A binder at this site had to cover nonpolar and aromatic side chains on the target's strands and loops while accommodating a charged, lysine-rich helical segment. The target was a bacterial hydrogenase formation chaperone of the HypC/HybG/HupF family, and the binder was a 122-residue nanobody.

Target sequence: MCLAIPGKIIETFDENGLKMGKIDYSGSVSKACLAYVPEADVGQYVIVHAGFAISVLDEEEAQKSLEAWDEITDKLREEGYEVENEPLSDKKKREQDQK

Starting nanobody sequence: QVQLQESGGGLVQPGGSLRLSCAASGFTIDRHSMSWVRQAPGEGREWVSSIGPSSDAPYYADSVKGRFTIARDNVKNTLYLLMDSLKSDDTAVYYCAKFDWTHDYTELTMYWGQGTQVTVSS

A model of the two together, with the target as the first chain:
Amino acid sequence: MCLAIPGKIIETFDENGLKMGKIDYSGSVSKACLAYVPEADVGQYVIVHAGFAISVLDEEEAQKSLEAWDEITDKLREEGYEVENEPLSDKKKREQDQK
Amino acid sequence: QVQLQESGGGLVQPGGSLRLSCAASGFTIDRHSMSWVRQAPGEGREWVSSIGPSSDAPYYADSVKGRFTIARDNVKNTLYLLMDSLKSDDTAVYYCAKFDWTHDYTELTMYWGQGTQVTVSS
Repeated sequence: MCLAIPGKIIETFDENGLKMGKIDYSGSVSKACLAYVPEADVGQYVIVHAGFAISVLDEEEAQKSLEAWDEITDKLREEGYEVENEPLSDKKKREQDQK
Repeated sequence: QVQLQESGGGLVQPGGSLRLSCAASGFTIDRHSMSWVRQAPGEGREWVSSIGPSSDAPYYADSVKGRFTIARDNVKNTLYLLMDSLKSDDTAVYYCAKFDWTHDYTELTMYWGQGTQVTVSS
């Protein structure tokens, strides 16, 4: 499942001649290839799809998107859902099968 | 075992065309991000084009946009790079690459072919 949540570039590095980034999604860190947006740098926000950063957001756009995301999670908590209740069972099951 | 074998390179005059092929084995090409990357003599590697696993629109470096087309044939499990309007600056070894992401995108392993030489000279 691909959510259009902006992520913050916290580190850039080269891997095999390709510009790469470590992307922070509110504490969850993943990697993305920055080759399509080579102007992106640490501290900026990007939208990532299938491992590629496809656009760079300005500060205002990123903040609005993050605020909307926070609002959704707050509503889920008010209805008694755990915010961390994503499909972890499917993820844990796949990790077990790969052992 | 993942293997990538490029072919189709050669000597061509400016303005000419070539089609590069990358035969893949050990995985299904439509399930992964695939890329072309080139390296000119004495220079670092330069990303050329990528295509994602879900039939998303491909991406191109500005230097090749409008001249190169990335495509894949899922029946032959083969990636292509169609190169038109070739220029001397396109002279390089062209590599096919598979981007193998972990499910949570925390790690990437890149698999590379041996490369195929493209030489554009008058």

All structures and binding outcomes came from prediction, and none was measured. Numbering ran sequentially along each chain, not by an antibody scheme. Each design was built from and compared with the best one so far, called the working design, and every substitution was in the binder.

Leu108 to Glu, in CDR3, seemed to hurt predicted binding. The leucine had rested against target Met20, and the variant could not be placed reliably. A carboxylate was probably a poor partner for the nonpolar methionine side chain, and Leu108 was retained.

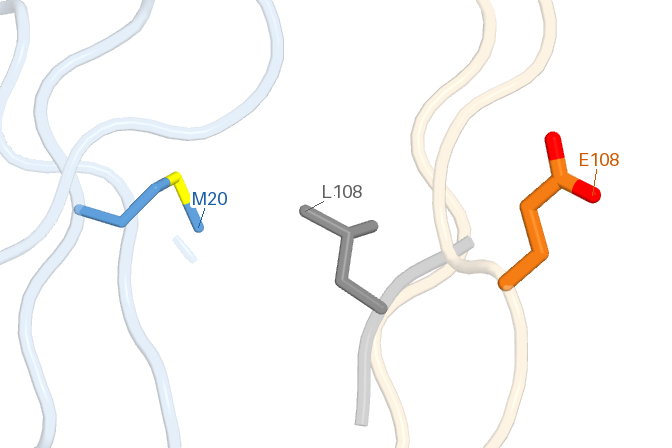
Leu108 to Glu is shown with the old side chain in gray, the new one in orange and target Met20 in blue. Here and below, any dashes link polar atoms that lie close in one sampled model; the text counts only contacts that most of the models share.

When Trp101 to Gly was applied in CDR3, predicted binding fell sharply. The indole had lain against target Lys31, Ala32 and Gly51, whereas the glycine variant had no dependable binding geometry. Glycine removes the whole side chain and loosens the backbone, and either effect could have contributed. The substitution was discarded.

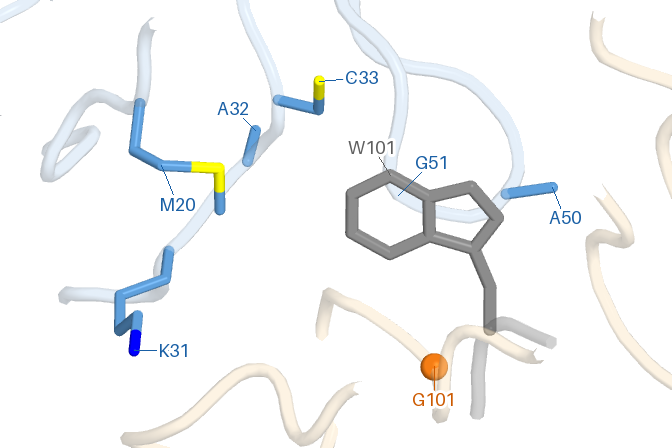
Trp101 to Gly is shown with target Met20, Lys31, Ala32, Cys33, Ala50 and Gly51.

In the Trp101 to Phe mutant, predicted binding was preserved. The smaller ring still met target Lys31 and Gly51, though not Ala32, and among other small changes binder Arg45 gained a hydrogen bond to the backbone of target Asn16. Together with the glycine result, this suggested that the position needed a broad side chain but not the indole specifically. The working design kept tryptophan.

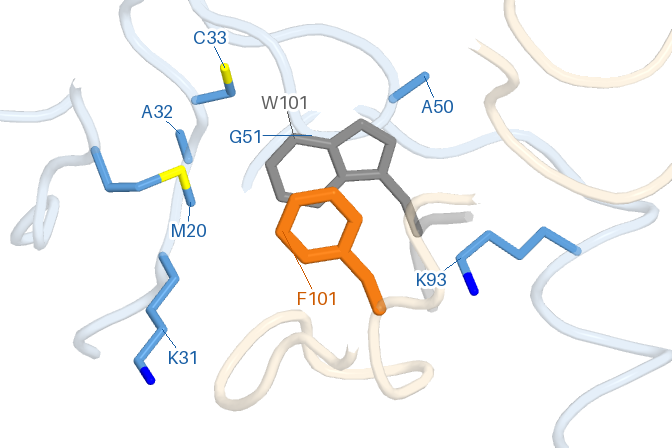
Trp101 to Phe is shown with target residues including Lys31, Ala32 and Gly51.

Asp104 to Arg, in CDR3, weakened predicted binding and was not kept. The aspartate had only grazed target Ser30, and the variant's placement was uncertain, so the contacts did not explain the loss. A longer side chain may have been harder to accommodate in this part of the loop.

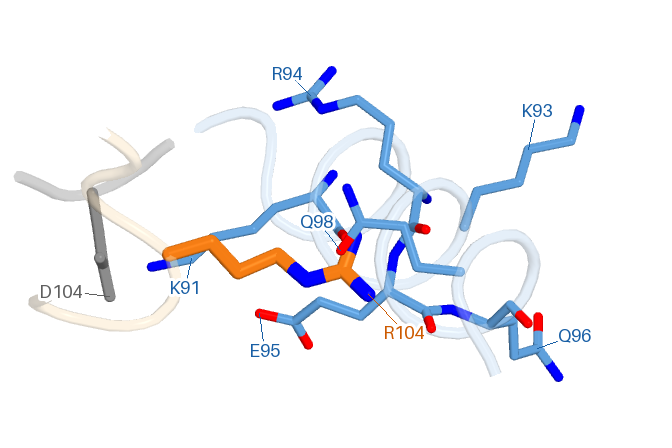
Asp104 to Arg is shown with target residues including Lys91, Lys93 and Arg94.

Tyr105 to Phe, in CDR3, seemed not to matter for predicted binding. Phenylalanine kept both the backbone-to-backbone hydrogen bond with target Lys31 and the contacts with target Ala50 and Gly51. None of these required the hydroxyl, which probably accounted for the tolerance. Tyrosine remained in the working design.

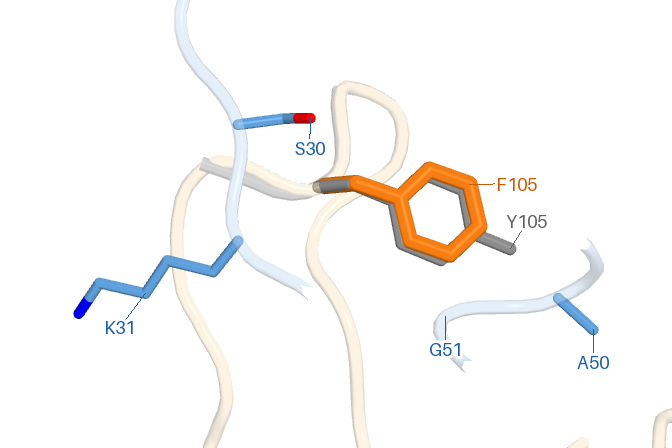
Tyr105 to Phe is shown with target Ser30, Lys31, Ala50 and Gly51.

With Ser33 to Asp applied in CDR1, predicted binding went down. The serine had formed a hydrogen bond to the backbone of target Ala50, and no trustworthy arrangement emerged for the variant. A negative charge was plausibly costly to bury beside target Ala50 and Phe52, and the substitution was dropped.

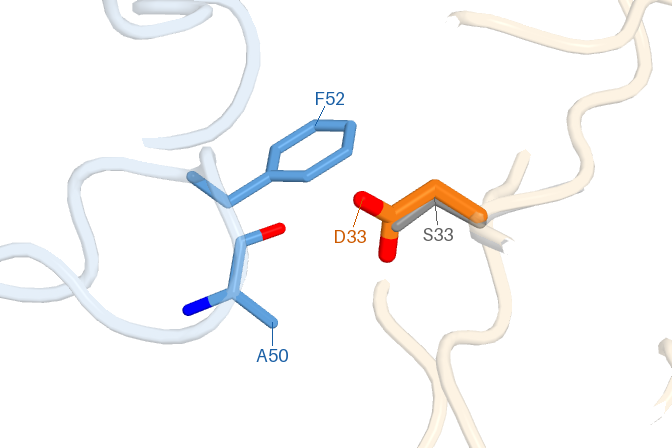
Ser33 to Asp is shown with target Ala50 and Phe52.

In the Asp104 to Glu mutant, predicted binding was diminished. The variant could not be positioned with confidence, and the aspartate's marginal contact with target Ser30 again offered little explanation. Because glutamate kept the charge that arginine had reversed, charge alone could not account for both losses. The short aspartate, which was retained, may have supported the shape of CDR3.

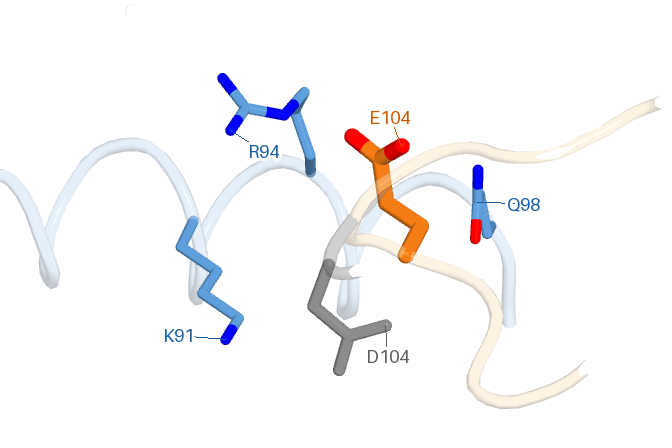
Asp104 to Glu is shown with target Lys91, Arg94 and Gln98.

His32 to Tyr, in CDR1, improved predicted binding. Histidine had made no persistent contact, whereas tyrosine lay against target Asp97 and formed a hydrogen bond with it. The longer phenol side chain apparently brought a donor within reach of this acidic residue. Elsewhere, binder Tyr105 gained contact with target Ser89 and binder Val37 with target Leu18, while binder Trp47 exchanged target Leu18 for Phe52. This variant became the working design.

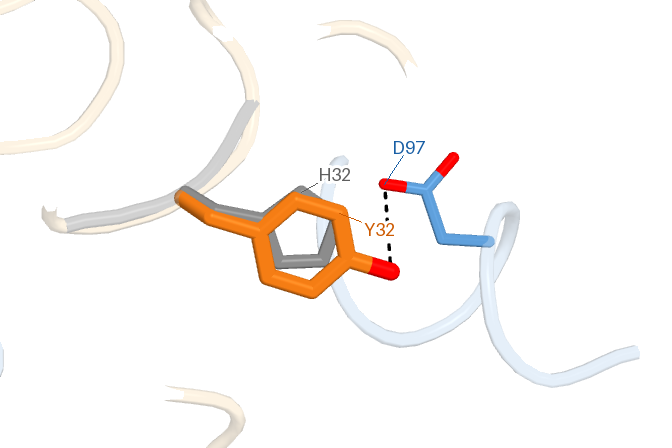
His32 to Tyr is shown with target Asp97.

Tyr59 to Val in CDR2, combined with Thr102 to His in CDR3, seemed to hurt predicted binding severely. Tyr59 had covered target Tyr36 and Ile54, while Thr102 had no lasting contact, and the variant gave no reliable complex. Valine may have been too short to replace the ring, but neither substitution was tested alone, so the loss could not be assigned. Both were discarded.

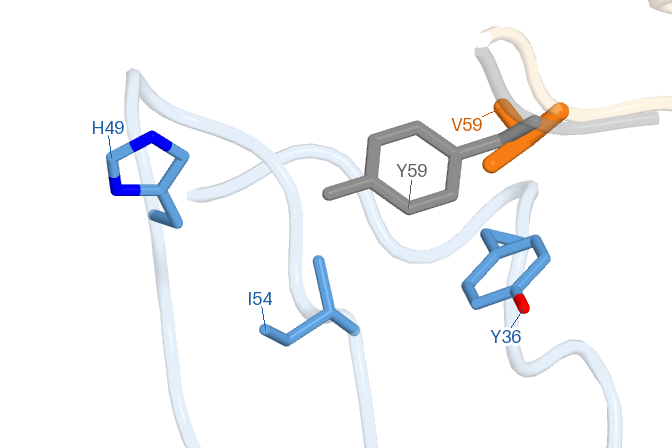
Tyr59 to Val is shown with target Tyr36, His49 and Ile54.

When Tyr105 to Asp was applied, predicted binding decreased. The position lost its backbone hydrogen bond with target Lys31 and its contacts with target Ala50, Gly51 and Ser89. The nanobody also shifted, and its Trp101 left target Met20 and Lys31 while gaining Ala50. Since phenylalanine had been tolerated earlier, the ring probably helped hold the backbone where it could pair with the target strand. Tyr105 was retained.

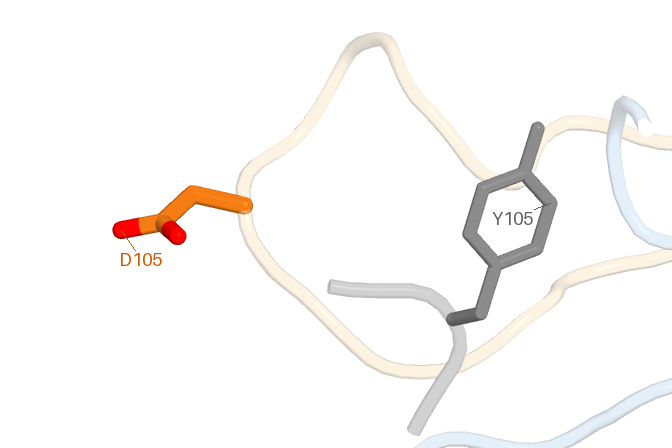
Tyr105 to Asp is shown in close-up.

In the CDR1 mutant Arg31 to Asp, predicted binding was essentially preserved. The arginine had touched target Lys93 and Asp97, and the aspartate had no consistent partner. Tolerance of both lost contacts and a reversed charge implied that this side chain contributed little. The working design was unchanged.

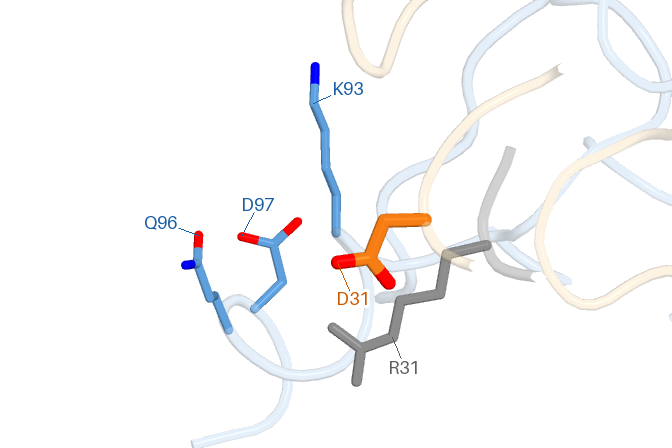
Binder Arg31 to Asp is shown with target Lys93, Gln96 and Asp97.

Ser33 to Met in CDR1, together with Met110 to Ile in CDR3, improved predicted binding. Position 33 traded its hydrogen bond to target Ala50 for nonpolar contact with target Phe52. Ile110 stayed against target Asn16 but no longer reached target Leu18, which also lost contact with binder Val37. Methionine against an aromatic ring was a plausible source of the gain, consistent with the poor result for aspartate there, but the two substitutions were not separated. Both were carried forward.

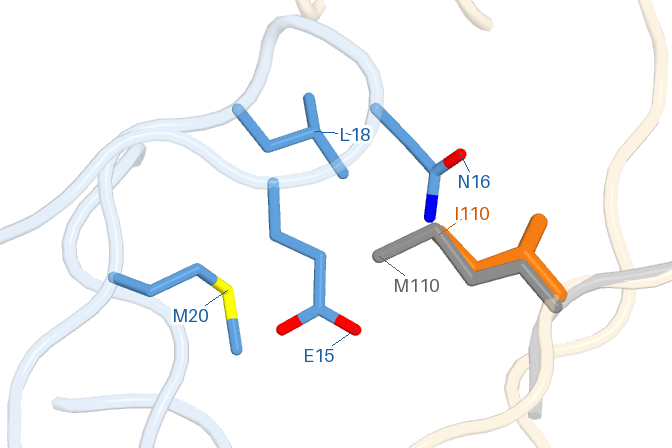
Met110 to Ile is shown with target Glu15, Asn16, Leu18 and Met20.

Arg31 to Asp, applied to this updated working design, seemed to make no difference to predicted binding. Here the arginine only brushed target Arg94, and the aspartate only brushed target Lys92. The acid formed no salt bridge with the basic helix and was not adopted.

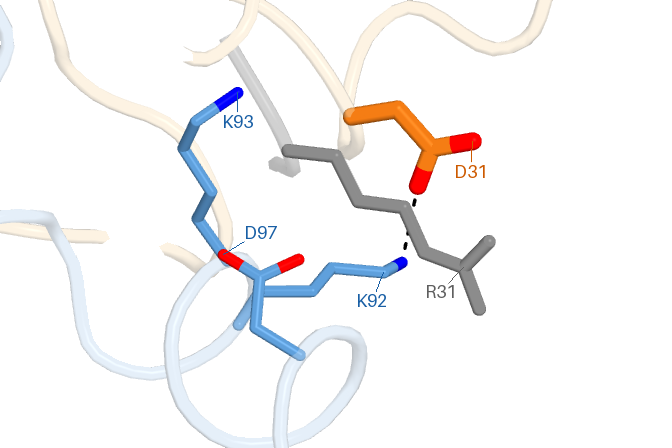
Binder Arg31 to Asp is shown with target Lys92, Lys93 and Asp97.

When Arg31 to Lys was applied, predicted binding stayed flat. Lysine kept the positive charge but held no stable contact in place of the arginine's glancing one with target Arg94. Binder position 31 thus appeared peripheral with either charge, and arginine stayed.

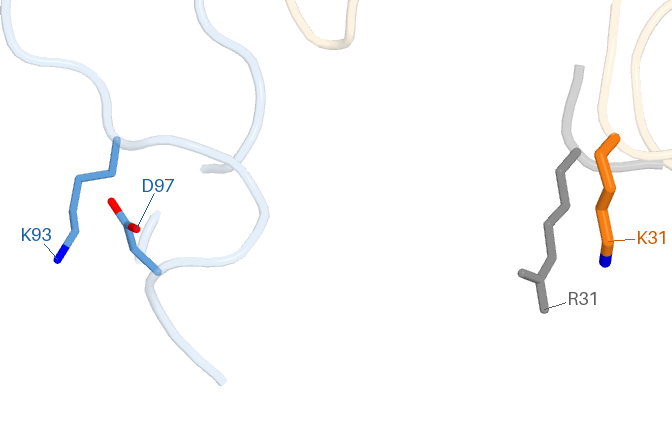
Binder Arg31 to Lys is shown with target Lys93 and Asp97.

In the CDR2 mutant Gly52 to Leu, predicted binding was enhanced. Glycine had not steadily engaged the target, whereas leucine settled against target His49 and Phe52, probably filling vacant space beside the two rings. Binder Tyr59 also gained contact with target Phe52, while binder Phe99 exchanged that residue for target Cys33. Leu52 entered the working design.

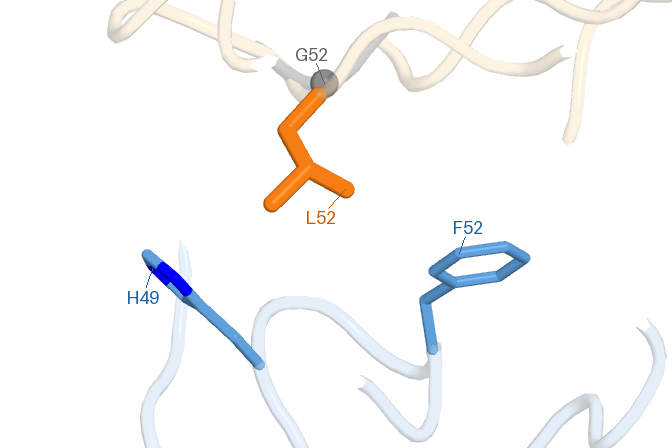
Binder Gly52 to Leu is shown with target His49 and Phe52.

Thr28 to Leu in CDR1, with His103 to Glu in CDR3, had no appreciable effect on predicted binding. Neither residue at position 28 made a sustained contact. His103 had skimmed target Arg94, and Glu103 only skimmed target Arg94 and Gln98, so both positions probably lay too far out to matter. Neither substitution was kept.

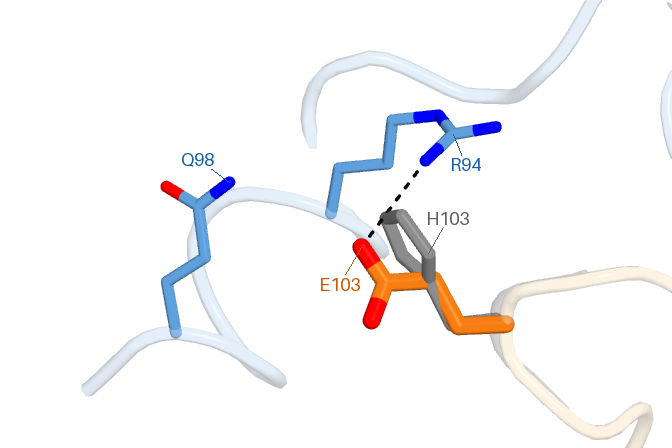
His103 to Glu is shown with target Arg94 and Gln98.

The best design overall carried His32 to Tyr, Ser33 to Met, Gly52 to Leu and Met110 to Ile. Its predicted binding was far better than that of the starting design, although confidence in the modelled interface was moderate.

Final nanobody sequence: QVQLQESGGGLVQPGGSLRLSCAASGFTIDRYMMSWVRQAPGEGREWVSSILPSSDAPYYADSVKGRFTIARDNVKNTLYLLMDSLKSDDTAVYYCAKFDWTHDYTELTIYWGQGTQVTVSS

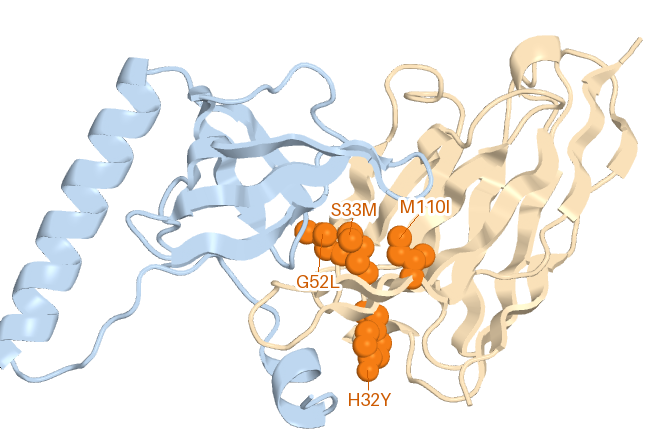
The final complex is shown with the target in pale blue, the binder in pale orange and the side chains that differ from the start as orange spheres.

Taken together, the predictions favored nonpolar coverage of target Phe52 and its neighbors. Binder Met33, Trp47, Ser50, Leu52 and Tyr59 surrounded that ring, with Tyr59 also spanning target Tyr36 and Ile54. In CDR3, they favored aromatic residues at positions 101 and 105, where phenylalanine also served, leucine at 108 against target Met20, and the short aspartate at 104. Binder Phe99 covered target Leu18 and Cys33 but was never varied.

Among polar contacts, the predictions favored binder Tyr32 reaching target Asp97 and the backbone of binder Tyr105 pairing with target Lys31. Salt bridges from binder Glu107 to target Lys31 and from binder Asp100 to target Lys93 appeared in the model but went untested, while binder positions 28, 31 and 103 tolerated the substitutions tried. The changes to avoid, as predicted, were acidic side chains at 33, 105 and 108, removal of the ring at 101, longer charged residues at 104, and the combination of Val59 with His102.